Nanobody design against UPF0235 protein VR73_04485

The target was UPF0235 protein VR73_04485, from Gammaproteobacteria.

Target sequence: MYRASDTQTVSFVATDRGNLLLHCHIQPKASRDAIVGIHDGRLKVQVASPPLDGKANEQLIRFLAKTLGVAKSRVTLVRGHSSRFKTLLIDGLDRLPDDFPCQP

Starting nanobody, numbered sequentially along the chain: QVQLQESGGGLVQPGGSLRLSCAASGFTISSASNRWYRQAPGEEREFVAFISSGGGSTNYADSVKGRFTISRDNGKNTLYLQMNSLKPEDTAVYFCVAGEKRGSDSWGQGTQVTVSS

Every structure and every effect on binding described here was predicted by computer, and none was measured.

1. The first mutant made three replacements in the starting design, which served as the reference: S52L and G56F in CDR2, and G103R in CDR3. Ser52 had grazed the target's Asn19 and Asp91, the backbone of Gly56 had hydrogen-bonded to its Arg17, and Gly103 had lain lightly against its Ala71, Lys72 and Ser73. Carrying these replacements, the complex appeared less stable than the reference in the prediction. No reliable binding arrangement emerged. Three small residues had become large together, so crowding was plausible, but no single replacement could be blamed.

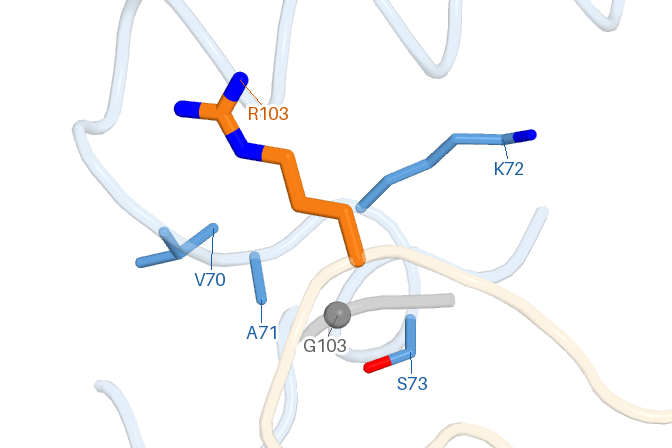
G103R overlaid on the reference pose near target Ala71, Lys72 and Ser73, with the old side chain gray, the new one orange and target residues blue. In every panel, a dashed line is a polar contact in that particular model; the discussion ignores those that don't recur across predictions.

2. Consider S33K in CDR1, where the serine had rested against the target's Asp91. This replacement tended to worsen predicted binding, and the nanobody could not be placed with confidence. A lysine might have paired with the aspartate, but its length probably did not fit, and the target's Lys72 and Arg74 offered like charges nearby.

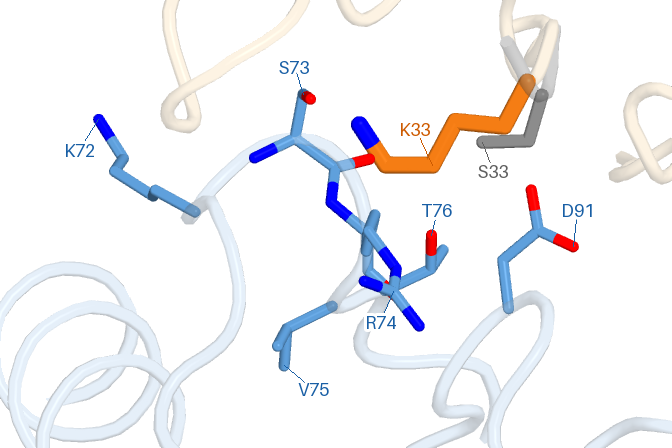
S33K overlaid on the reference pose, with target Ser73, Arg74, Thr76 and Asp91.

3. This mutant combined G54R and S57I in CDR2 with E100R in CDR3. Gly54 had made no lasting contact, Ser57 had hydrogen-bonded to the target's Asp16 and Asn19, and Glu100 had bonded through its backbone to the target's Ser73. The variant was a weaker predicted binder than the reference. Its position on the target was uncertain, so contacts offered no explanation, although added bulk in CDR2 was one possibility.

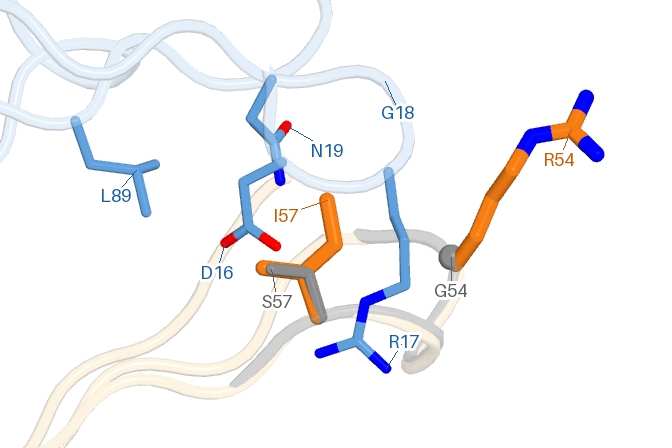
S57I and G54R overlaid on the reference pose, with target Asp16, Arg17 and Asn19.

4. S53Q and E100Y replaced a CDR2 serine that had brushed the target's Asp91 and the glutamate whose backbone held its Ser73. Carrying both, the modelled complex appeared less stable than the reference. No dependable structure resulted, and either larger side chain could have been responsible.

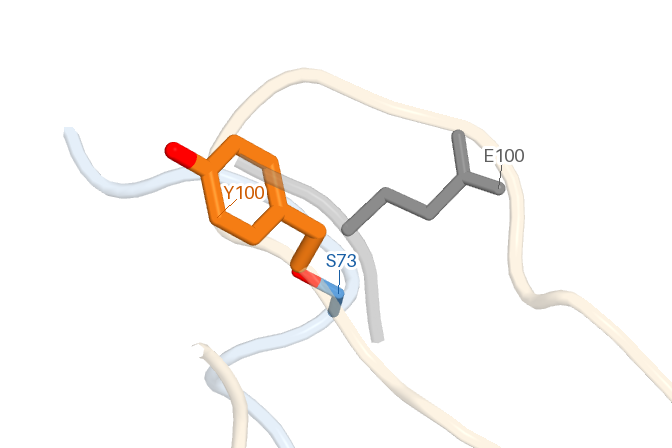
E100Y overlaid on the reference pose beside target Ser73.

5. Consider F50V with G56E, both in CDR2. Phe50 had packed against the target's Leu89 and Asp91, while Gly56 had offered its backbone to Arg17. The pair tended to improve predicted binding, and this mutant became the reference. Val50 sat against the target's Thr76 and Leu89, and Glu56 lay along its Arg17 and hydrogen-bonded to its Asn19. The binder's Ser33 gained a hydrogen bond to the target's Ser73 backbone, and Ser53 gained bonds to the target's Asp91, while some contacts of the binder's Glu44, Arg45 and Ser57 were lost. The smaller valine may have let the loops settle closer to the target's strands, but the two replacements were not separated.

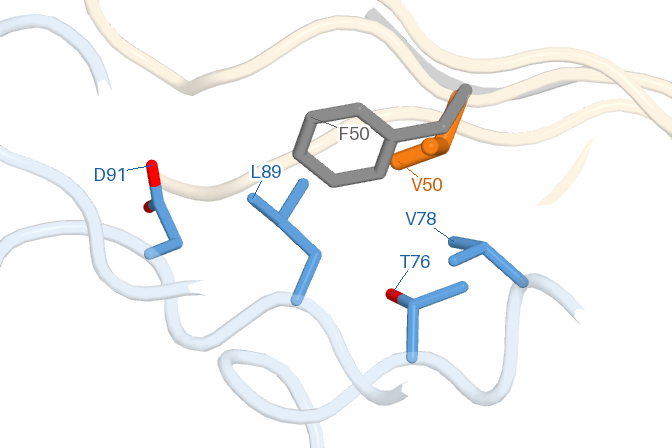
F50V with target Thr76, Val78, Leu89 and Asp91.

6. S57G removed a CDR2 side chain that had hydrogen-bonded to the target's Asp16. The variant was no different from the reference in predicted binding and was not kept. Gly57 only skimmed the target's Asp16, Arg17 and Asn19, and the binder's Val50 lost its packing with Leu89. The serine's bond apparently contributed little.

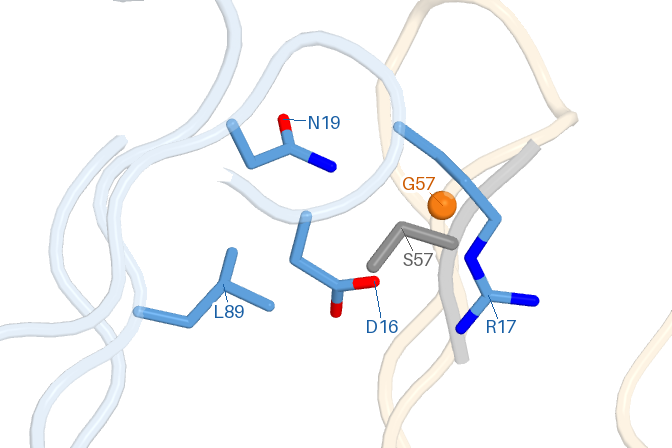
S57G with target Asp16, Arg17 and Asn19.

7. S52G, E56R and S57F all lay in CDR2. Ser52 had been in slight contact with the target's Asn19 and Asp91, Glu56 had engaged its Arg17 and Asn19, and Ser57 had bonded to its Asp16. Carrying all three, the predicted complex appeared far less stable than the reference, and no trustworthy arrangement was found. An arginine facing the target's Arg17 and a ring in place of Ser57 were both reasonable suspects, as was the added flexibility of Gly52.

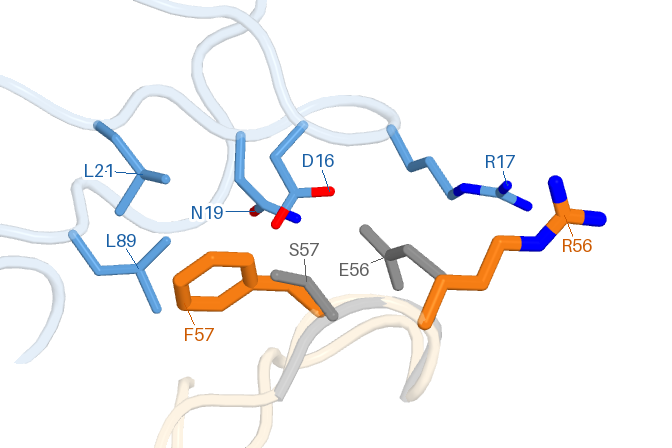
S57F and E56R overlaid on the reference pose, with target Asp16, Arg17 and Asn19.

8. Consider E56F alone, at the glutamate that had lain along the target's Arg17 and bonded to its Asn19. It tended to worsen predicted binding. Phe56 made only glancing contact with Arg17, and the backbone of the binder's Tyr60 lost a hydrogen bond to the target's Arg79. A bulky, nonpolar ring seemed poorly suited to this polar edge of the target.

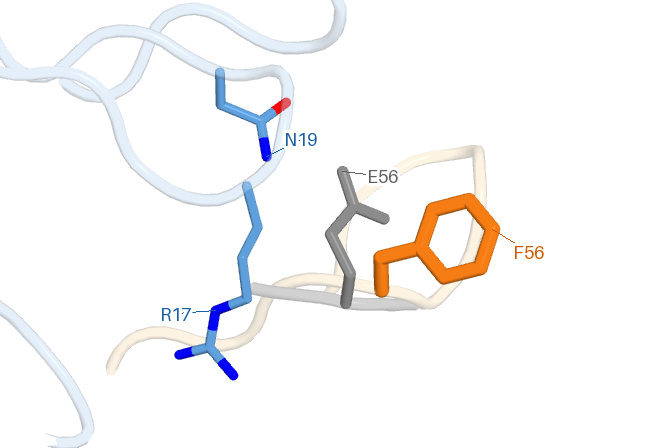
E56F with target Arg17 and Asn19.

9. S53R replaced the CDR2 serine that had held the target's Asp91 through both backbone and side chain. The variant was a far weaker predicted binder than the reference and had no well-defined place on the target. Despite its complementary charge, arginine was probably too long to reproduce the serine's close hydrogen bonding.

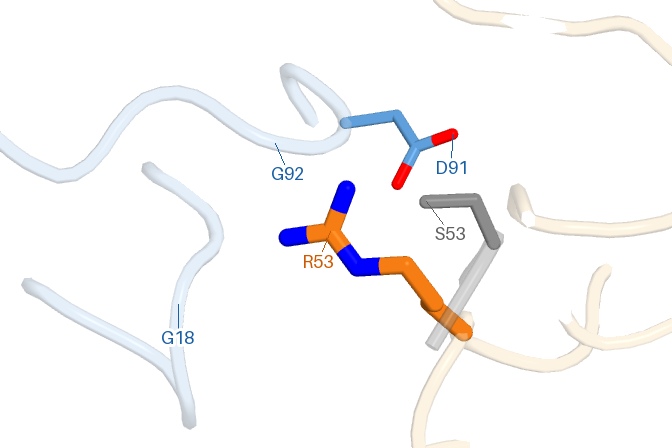
S53R with target Gly18, Asp91 and Gly92.

10. This mutant paired S57Y with N59S in CDR2. Ser57 had bonded to the target's Asp16, and Asn59 had packed against its Val78 and bonded to its Arg79. Carrying these replacements, the computed complex appeared far less stable than the reference, with no credible binding arrangement. Since glycine had been tolerated at position 57, tyrosine's bulk was a likelier problem than the missing serine, though shortening Asn59 could also have mattered.

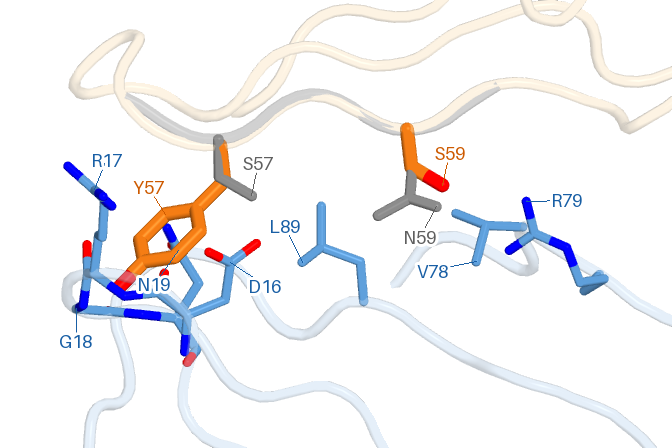
S57Y and N59S overlaid on the reference pose, with target Asp16, Asn19, Val78 and Arg79.

11. Consider G54N, at a CDR2 glycine that had no persistent contact with the target. It tended to improve predicted binding by a large margin, and the mutant became the reference. Asn54 hydrogen-bonded to the backbone of the target's Arg17. The binder's Ser52 gained a bond to Asn19, and its Lys101 came against the target's Arg74 despite their like charges, while its Tyr60 lost the bond to Arg79. The short amide probably anchored CDR2 to an available backbone group without crowding the loop.

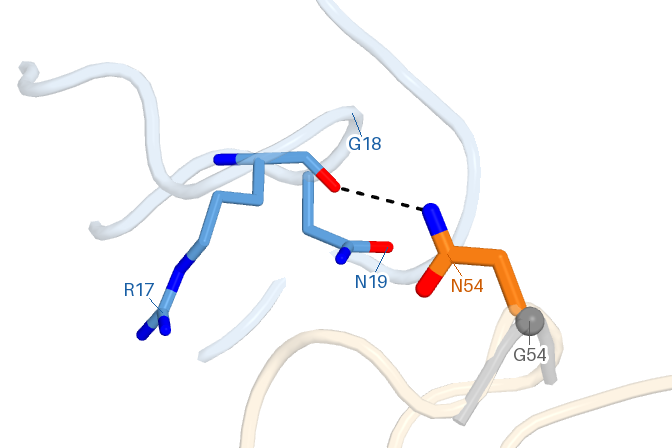
G54N with target Arg17, Gly18 and Asn19.

12. R35K in CDR1 came with G103D and S104D in CDR3. Arg35 had bonded to the target's Ser73 backbone and packed against its Thr76, the backbone of Gly103 had bonded to Ser73, and Ser104 had just reached that same residue. The variant was a stronger predicted binder than the reference and took its place. Lys35 and Asp103 preserved the earlier contacts, while Asp104 packed against the target's Lys72 and formed a salt bridge with it. Added negative charge beside this basic helix was a plausible reason, though no replacement was isolated.

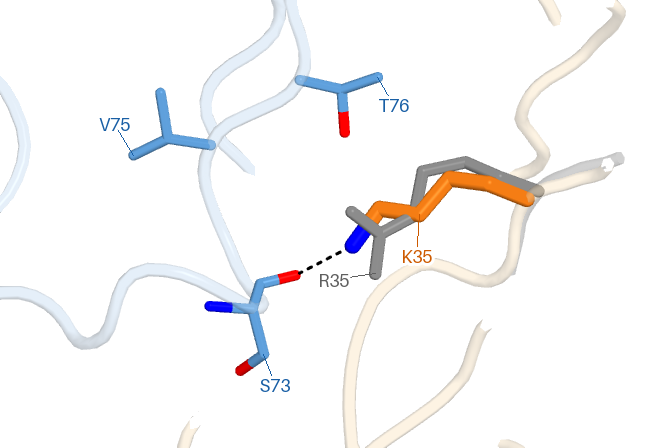
R35K with target Ser73, Val75 and Thr76.

13. E56G removed the glutamate that, in this reference, had lain along the target's Arg17 and formed a salt bridge with it. Carrying glycine, the modelled complex appeared as stable as the reference, which stayed unchanged. Gly56 scarcely met Arg17, but the binder's Asn54 gained a hydrogen bond to the target's Asn19. That bond may have compensated, or the salt bridge may have been worth little.

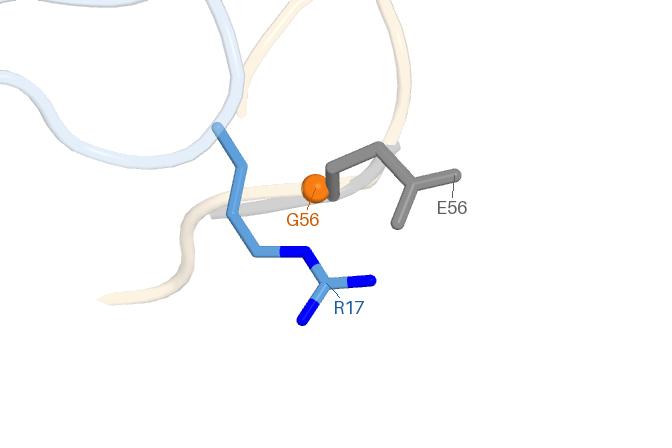
E56G beside target Arg17.

14. Consider G99A with D105N in CDR3. Gly99 had lacked a regular contact, and Asp105 had rested on the target's Ser73. The pair tended to leave predicted binding alone. Ala99 grazed Ser73 and Asn105 kept the packing there, while the binder's Glu100 lost its backbone bond to Ser73 and its Asp104 stopped packing against Lys72. The charge at position 105 seemed dispensable.

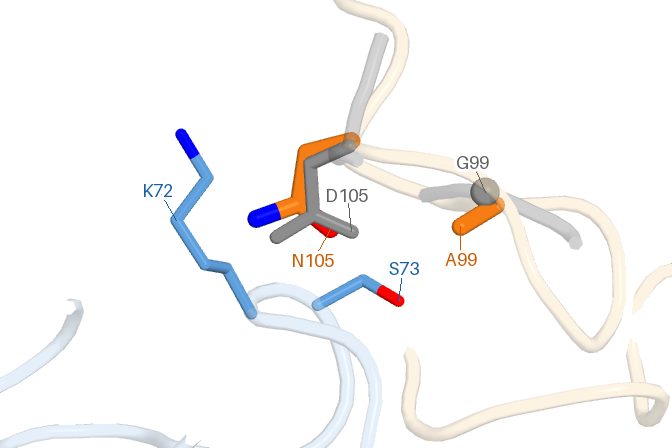
D105N and G99A with target Lys72 and Ser73.

15. E56G, E100R and D105N replaced three acidic residues: Glu56 had paired with the target's Arg17, and Glu100 and Asp105 had touched its Ser73. The variant matched the reference in predicted binding. The backbones of Gly56 and Arg100 bonded to Arg17 and Ser73 respectively, Asn105 kept its packing, and the binder's Asn54 again reached the target's Asn19. Position 100 probably tolerated charge reversal because its contact used the backbone.

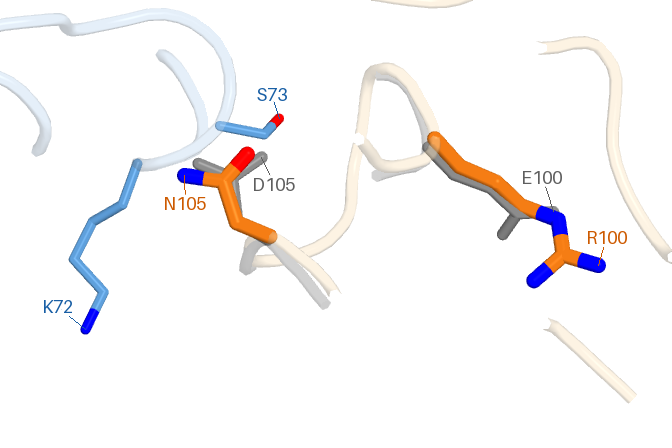
D105N and E100R with target Lys72 and Ser73.

16. This mutant joined E56G, G99A and D105N, altering the partner of the target's Arg17, an unengaged glycine and the aspartate resting on its Ser73. Carrying all three, the predicted complex appeared as stable as the reference. The backbone of Gly56 bonded to Arg17, the binder's Asn54 bonded to Asn19, and the CDR3 contacts shifted as in mutant 14. Combining neutral changes revealed no hidden benefit.

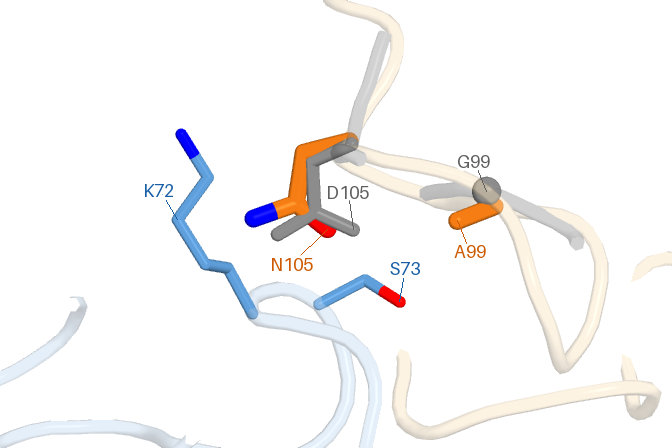
D105N and G99A with target Lys72 and Ser73.

17. Consider N54I with D104Y. Asn54 had bonded to the target's Arg17 backbone, and Asp104 had formed the salt bridge with its Lys72. The pair tended to worsen predicted binding. Ile54 packed against the target's Gly18 and Gly92 and bonded through its backbone to Asn19, while Tyr104 only brushed Ser73. Hydrogen bonds from CDR1 and CDR3 around the target's helix were also rearranged. These new contacts apparently did not repay the lost polar interactions, although the cost could not be divided between the replacements.

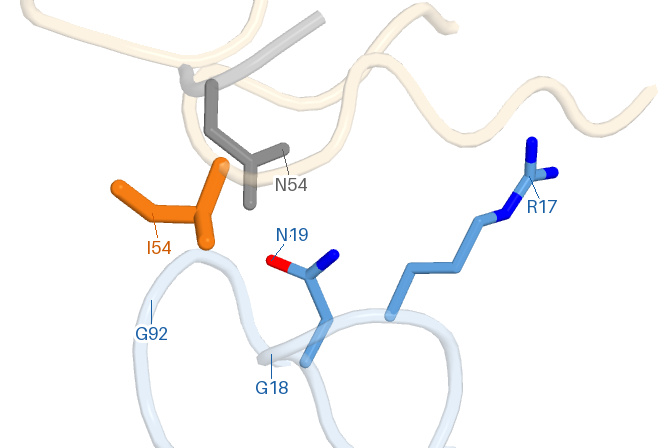
N54I with target Arg17, Gly18, Asn19 and Gly92.

18. G99A alone added a methyl group at the CDR3 glycine that had kept no steady hold on the target. The variant was indistinguishable from the reference in predicted binding and was not kept. Ala99 lightly touched the target's Ser73, and the binder's Lys35 gained a bond to Thr76, while Glu100 and Asp104 lost the same contacts as in mutant 14. These small shifts seemed to cancel.

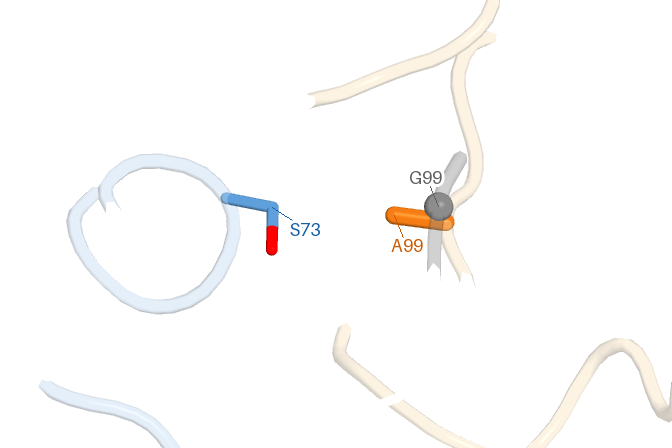
G99A beside target Ser73.

The best design overall was mutant 12, which carried R35K, F50V, G54N, G56E, G103D and S104D. Its interface was modelled with confidence, and its predicted binding was far better than that of the starting design.

Final sequence: QVQLQESGGGLVQPGGSLRLSCAASGFTISSASNKWYRQAPGEEREFVAVISSNGESTNYADSVKGRFTISRDNGKNTLYLQMNSLKPEDTAVYFCVAGEKRDDDSWGQGTQVTVSS

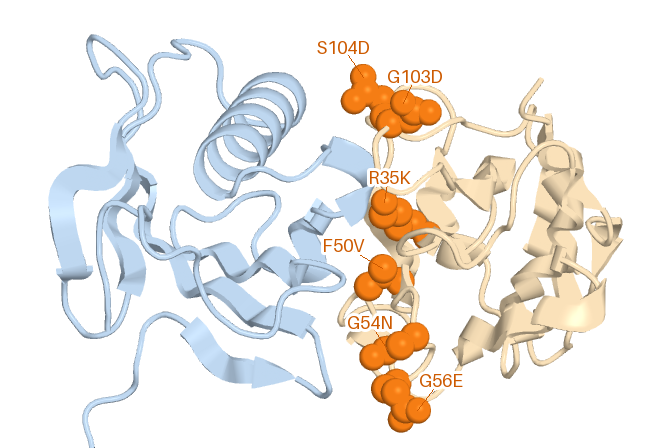
The whole final complex, with the target pale blue, the binder pale orange and the side chains that differ from the start as orange spheres.

The predictions favored short, polar side chains in CDR2. The clearest cases were Asn54, bonded to the target's Arg17 backbone, and Ser53, bonded to its Asp91. Small Ser33 in CDR1 was also preferred to lysine. The binder's Phe47, Val50 and Asn59 covered the target's strand surface at Thr76, Val78 and Leu89, and its Asp62 paired with the target's Arg79. At the target's Lys72 and Ser73, the favored design combined Lys35 with Asp103 and Asp104, the last supplying a salt bridge.

There was latitude for glycine at binder positions 56 and 57, alanine at 99, arginine at 100 and asparagine at 105. The predictions argued against long basic side chains at 33 and 53, even with the target's Asp91 nearby, and against phenylalanine at 56. Bulky residues at 57, and hydrophobic replacements of Asn54 and Asp104, also fared poorly, though they were tested only in combinations.